Q: The target is a bacterial endonuclease, or possibly one domain of it: MTWHLYILRCCDGSLYTGIARDLQRRLHEHNHGARGARYTRSRRPVCLAYSERFESHGEALRREHQVKRMRREQKLALIRNPGLG

The starting design is a 93-residue minibinder: GNGEEDDEDDMSPEDAIWQMQELLETLEELLESIDADPSELSDARYQLRVYRRELERYERAVERGAPDDEVRRLRRRLRRAVDRVFDEIDRLQ

Structure prediction before any mutation:
Amino acid sequence: MTWHLYILRCCDGSLYTGIARDLQRRLHEHNHGARGARYTRSRRPVCLAYSERFESHGEALRREHQVKRMRREQKLALIRNPGLG
Amino acid sequence: GNGEEDDEDDMSPEDAIWQMQELLETLEELLESIDADPSELSDARYQLRVYRRELERYERAVERGAPDDEVRRLRRRLRRAVDRVFDEIDRLQ
């Protein structure tokens, strides 16, 4: 079962990390309606800057936790060099 | 000093609380989905209760306007509690 870790770039330049099974649907939710995250709702539009695939929910969650602990410069390095993960 | 920006510095305490509440709920759902004996789940469930308690402590400190050093200390405790939950879940998979 496929899960994605993703990083969004928000309109104010901030970065948001999340996970989803369907990136296109989740990106749409972040940009429209009430089903997005509270953080991104006030910072629309947002765009997909980075993603990684995982075969399990647990692995994706652990990666999300790791990435959320990264400093901004580390997240930007992932976006520029996606093979580092 | 320190010129490095931290992602925590870019997020308000209220937004951080919201994300940690969402993570707690997601981890509870993940644990319910794991095919394991109830006795194997007990350590992970215990660590989830610790996570919930530490999140409540952090939330109350933010609501009271606690000093920055106390808020930072509680955030570190919360992060360690999350790490312990993931450690237990990793053992189940």

How does it sit on the target?

A: The binder has three helices, and the predictions do not settle on where it docks. All structures and outcomes here come from computation, not experiment. Each variant is compared with the reference, the best design up to that point.

Q: After E22D, in the first helix, does the binder bind more or less avidly?

A: Less avidly, by prediction. Aspartate keeps the charge on a shorter side chain, but neither version docks reliably, so contacts cannot explain the loss.

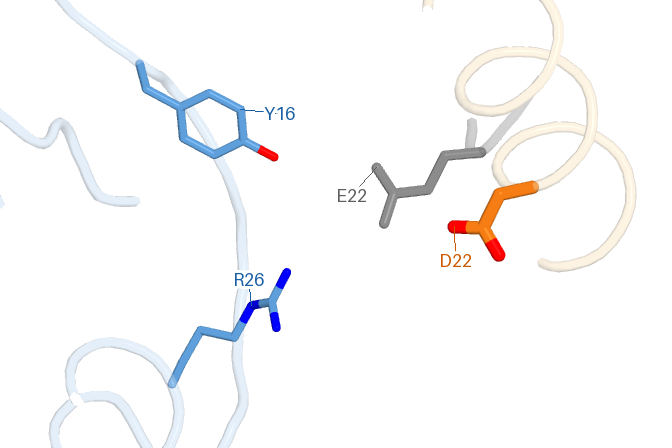
E22D near target Tyr16 and Arg26, with the old side chain gray, the new one orange and target residues blue. Here and below, any dashes link polar atoms that lie close in one sampled model; the description keeps to bonds found in a majority of the models.

Q: Does F86L, in the third helix, weaken or strengthen the grip?

A: It is predicted to strengthen it, and becomes the reference. The binder now has a defined placement, with Leu86 against target Leu61, Arg62 and His65 and a backbone hydrogen bond to Arg62. Leucine may fit this helical surface more easily than a bulky, rigid ring.

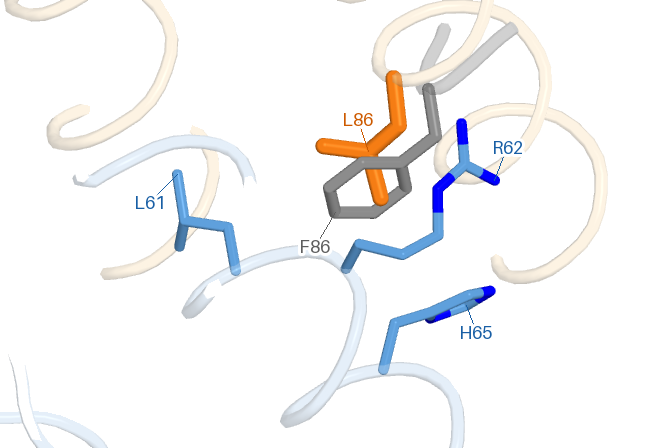
F86L with target Leu61, Arg62 and His65.

Q: Is R91K, also in the third helix, affinity-enhancing, affinity-reducing or neutral?

A: Neutral in the model, so it is not kept. Neither positive side chain holds a lasting contact. A new hydrogen bond from binder Asp7 to the backbone of target Leu15 brings no evident benefit.

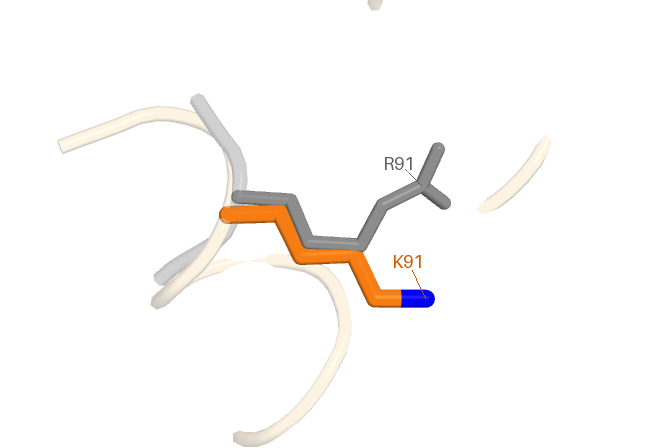
R91K, with no target residue near enough to draw.

Q: With D7Y in the opening loop and Q19L in the first helix, is binding more or less avid?

A: Less avid, the predictions suggest, and the docking becomes uncertain. Binder Asp7 grazes target Lys68 and Lys75, while Gln19 rests against Lys68 and hydrogen-bonds to it. Losing polar partners for these lysines may hurt, but neither edit can be blamed individually.

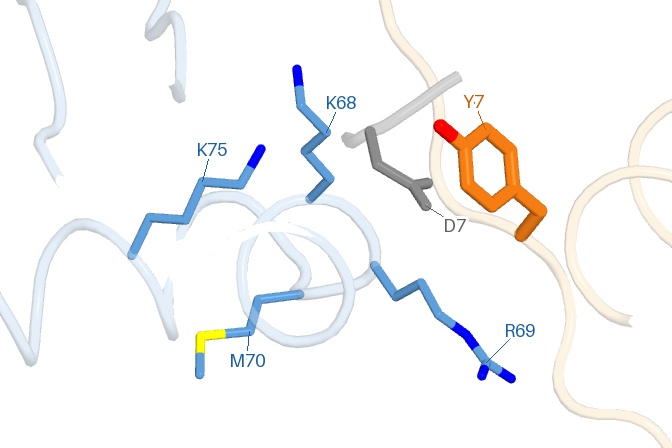
D7Y laid onto the earlier pose, with target Lys68, Arg69, Met70 and Lys75.

Q: Does E22Q loosen or tighten the hold?

A: It loosens the predicted hold. Binder Glu22 lightly touches target Arg26, and with glutamine no dependable placement remains. Since aspartate also fares worse, both length and charge may matter here.

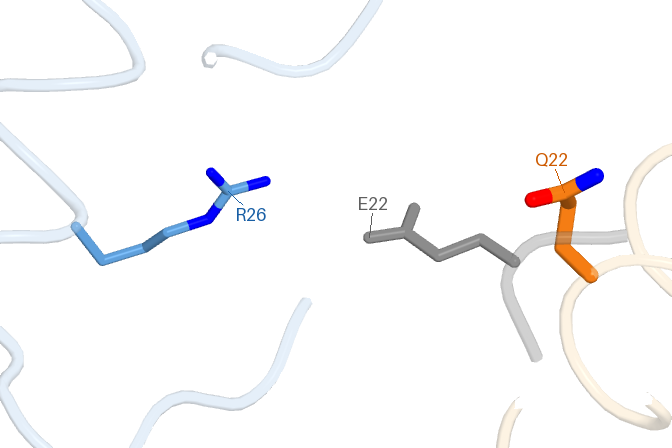
E22Q with target Arg26.

Q: How would you classify D90V, in the third helix?

A: As affinity-enhancing in the model, and it is carried forward. Binder Asp90 has a salt bridge with target Arg62, whereas valine nestles against Gly58, Glu59 and Arg62. Binder Gln93 gains hydrogen bonds to target Ser56 and the Gly58 backbone, although Met11 leaves target Tyr39 and Leu86 loses its backbone bond. A compact nonpolar group, with no charge to repel Glu59, probably suits this spot.

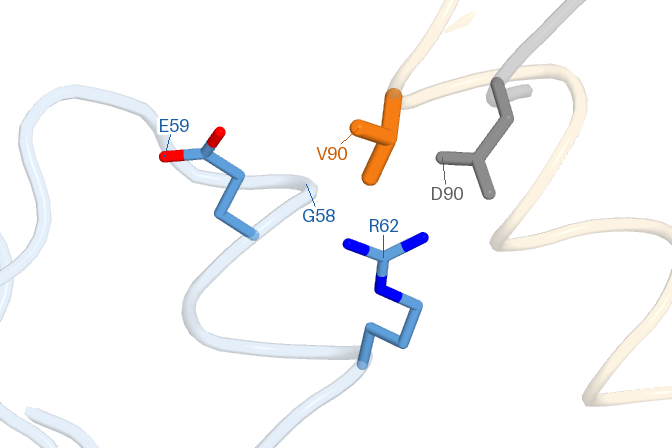
D90V with target Gly58, Glu59 and Arg62.

Q: After E5D, in the opening loop, does the binder bind more or less avidly?

A: Apparently neither; predicted binding is unchanged, and the reference stands. Binder Glu5 only brushes target Arg71, so little is lost when the shorter aspartate makes no regular contact.

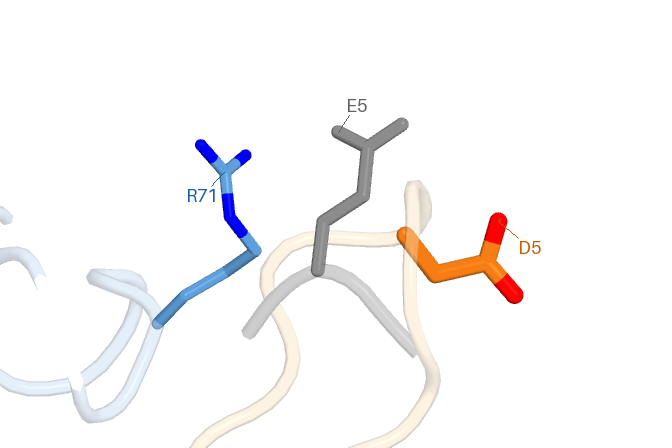
E5D with target Arg71.

Q: Does L23I, in the first helix, weaken or strengthen the grip?

A: It weakens the modelled grip greatly, leaving the docking unresolved. Binder Leu23 just reaches target Leu61, too little contact to explain this. Isoleucine branches next to the backbone and might disturb the binder's own helix packing.

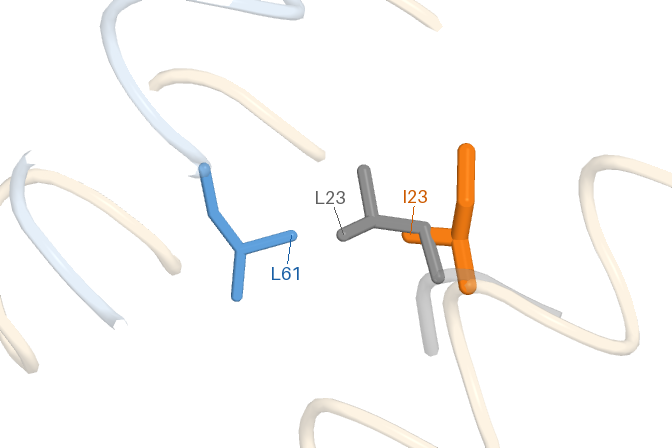
L23I with target Leu61.

Q: Which class does R79Q, in the third helix, fall into?

A: Affinity-enhancing, by prediction, making it the new reference. Both residues lie against target His65 and Arg69 and form a backbone hydrogen bond to His65. With contacts unchanged, the likely benefit is removing a positive charge beside Arg69.

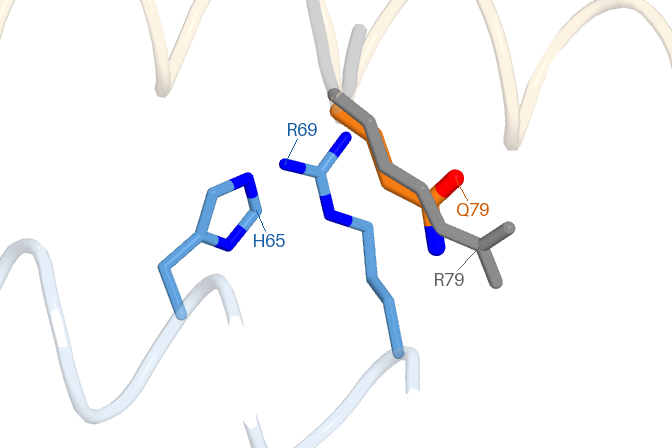
R79Q with target His65 and Arg69.

Q: After D69A, in the same helix, is binding more or less avid?

A: It is computed to be about the same, and the edit is dropped. Neither aspartate nor alanine engages the target consistently.

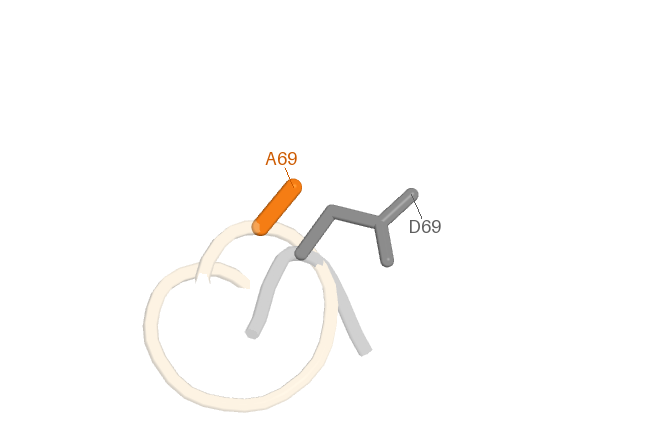
D69A, with no target residue within drawing range.

Q: Do E8H in the opening loop and L27W in the first helix weaken or strengthen the grip?

A: Together they weaken it sharply in the prediction, and no clear placement survives. Binder Glu8 skims target Leu15 and Tyr39, and Leu27 skims target Leu61. Tryptophan could crowd its surroundings, or the lost charge could matter, but this variant cannot separate the two.

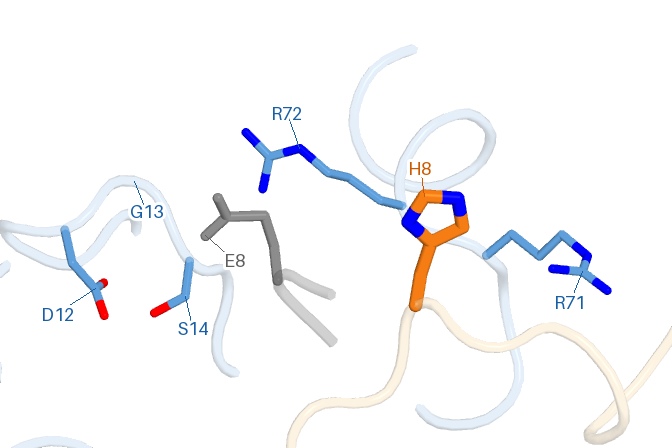
E8H laid onto the earlier pose, with target Asp12, Gly13, Ser14, Arg71 and Arg72.

Q: How would you classify E8F?

A: As neutral for predicted affinity, so Glu8 stays. The binder shifts, the ring settles against target Lys68 and Arg69, and binder Asp83 loses its hydrogen bond to target His65. This tolerance casts some suspicion on L27W in the previous pair, without proving it responsible.

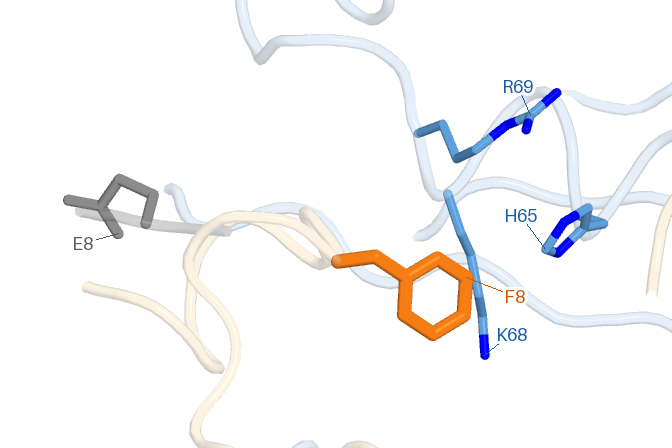
E8F with the old binder laid onto the new pose, beside target His65, Lys68 and Arg69.

Q: After Q19D in the first helix and Q93E at the binder's tail, does it bind more or less avidly?

A: More avidly, the model suggests, and both edits are kept. At binder position 19, a hydrogen bond to target Lys68 becomes a salt bridge. Gln93 at this stage bonds only to the target's Gly58 backbone, while Glu93 also bonds to Ser56. Both changes look useful, but the credit cannot be divided.

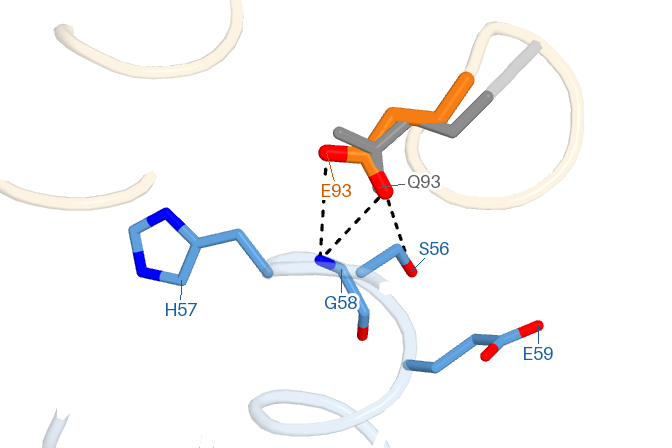
Q93E with target Ser56, His57, Gly58 and Glu59.

Q: Does E93A weaken or strengthen the grip?

A: The predicted grip weakens. Alanine loses both hydrogen bonds, to target Ser56 and Gly58, and keeps no stable contact, while the binder shifts position.

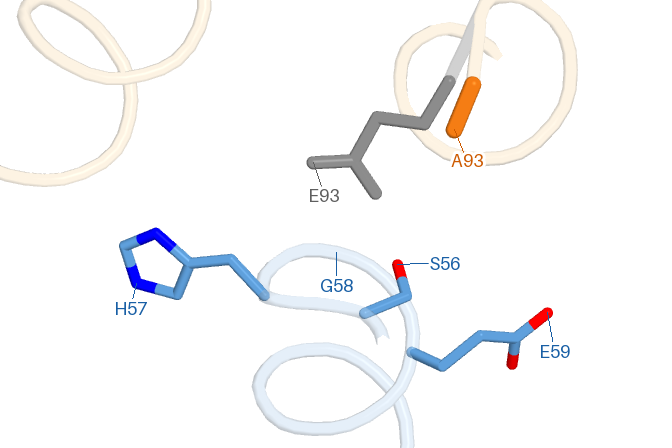
E93A with target Ser56, His57, Gly58 and Glu59.

Q: Is E93I enhancing, reducing or neutral?

A: Affinity-reducing, as modelled. Isoleucine replaces the two bonds with glancing contact at target His57 and Gly58. Binder Met11 and Asp15 gain contact with target Tyr39, and Asp15 pairs with Arg43. However, binder Thr26, Leu86 and Val90 lose their packing against target Leu61, Arg62 and Glu59, respectively.

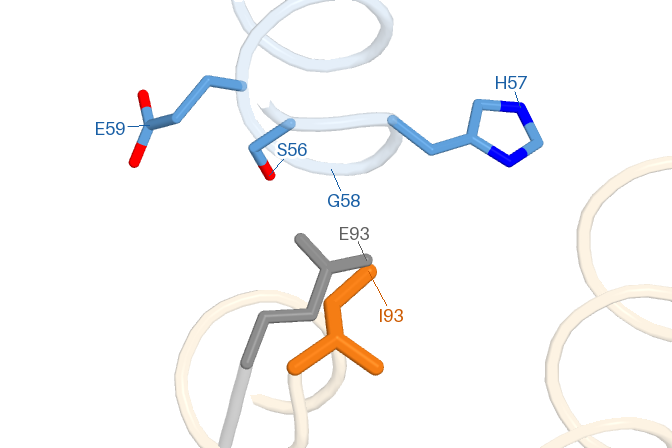
E93I with target Ser56, His57, Gly58 and Glu59.

Q: After E93M, is binding more or less avid?

A: Less avid, by computation. Methionine is long enough to graze target Ser56, His57 and Gly58 but forms neither of glutamate's bonds, so reach alone seems insufficient.

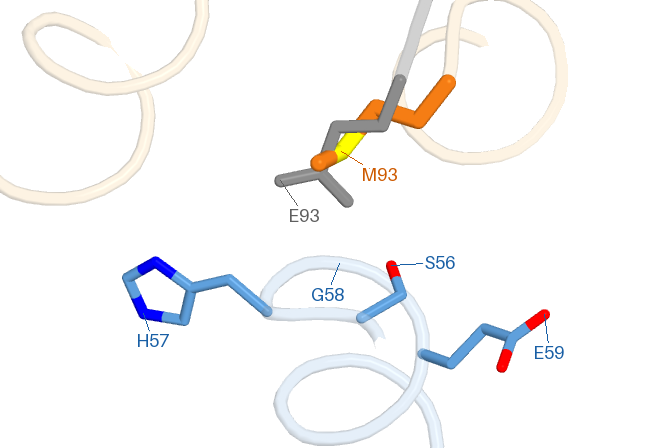
E93M with target Ser56, His57, Gly58 and Glu59.

Q: Does E93K loosen or tighten the hold?

A: It is expected to loosen it, so Glu93 remains. Lysine rests against target Ser56 without either bond, and the binder moves. All four replacements lack a good side-chain hydrogen-bond acceptor, which is probably what this start of a target helix favors.

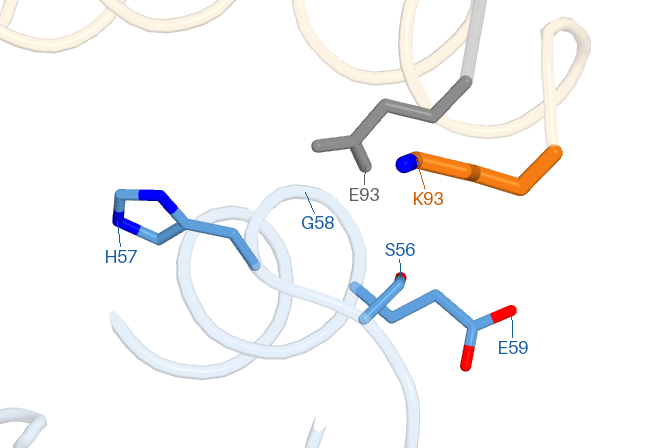
E93K with target Ser56, His57, Gly58 and Glu59.

Q: How would you classify D83A, in the third helix?

A: As strongly affinity-enhancing in the prediction, and it is kept. Binder Asp83 has a hydrogen bond to target His65 and a salt bridge with Arg69, whereas alanine merely brushes His65. Elsewhere, binder Asp6 now meets target Ser14, and Glu8 lies against Tyr16 and bonds to the Thr17 backbone. The smaller residue may let the binder seat better, or spare the cost of stripping water from a charge.

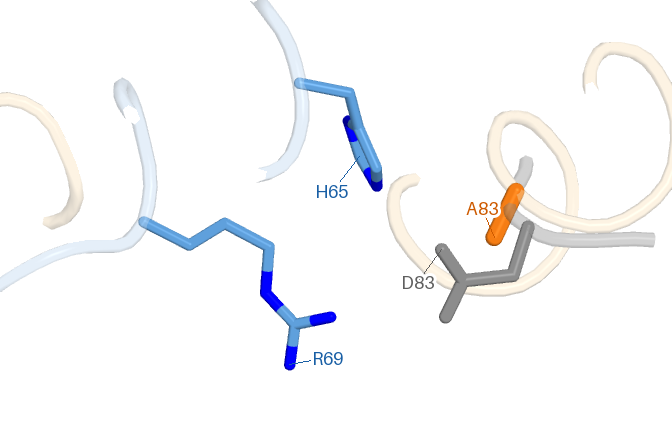
D83A with target His65 and Arg69.

Q: Which design is best overall?

A: That last variant, which carries Q19D, R79Q, D83A, F86L, D90V and Q93E. It has a confidently modelled interface and is predicted to bind far better than the start.

Its sequence is: GNGEEDDEDDMSPEDAIWDMQELLETLEELLESIDADPSELSDARYQLRVYRRELERYERAVERGAPDDEVRRLRRRLQRAVARVLDEIVRLE

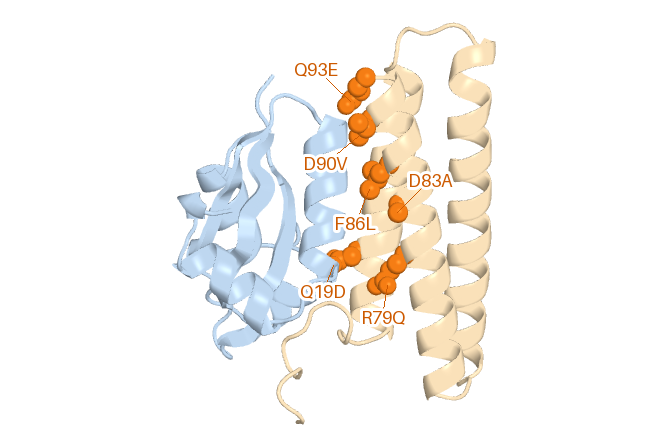
The final complex, with the target pale blue, the binder pale orange and side chains differing from the start as orange spheres.

Q: What does this target want from a binder?

A: The predictions favor modest, uncharged side chains along the target helix running through Gly58, Leu61, Arg62, His65 and Arg69. In the binder, that means glutamine at 79, alanine at 83, leucine at 86 and valine at 90. Binder Val82, Thr26 and Leu30 add packing, and Glu93 accepts hydrogen bonds from target Ser56 and Gly58.

Around that patch, the model pairs acids with the target's basic residues: binder Glu8 with Lys68 and Lys75, Asp19 with Lys68, Asp15 with Arg38 and Arg43, and Asp87 with Arg62. Binder Met11 and Trp18 cover target Tyr39 and Arg38, respectively. Most of these contacts are not tested by a single edit.

The predictions disfavor arginine at binder position 79, phenylalanine at 86, isoleucine at 23, shortening or neutralizing Glu22, and nonpolar or positive residues at 93. They also caution against keeping a residue just for its salt bridge, since the design improves when Asp83 and Asp90 give way to small nonpolar side chains.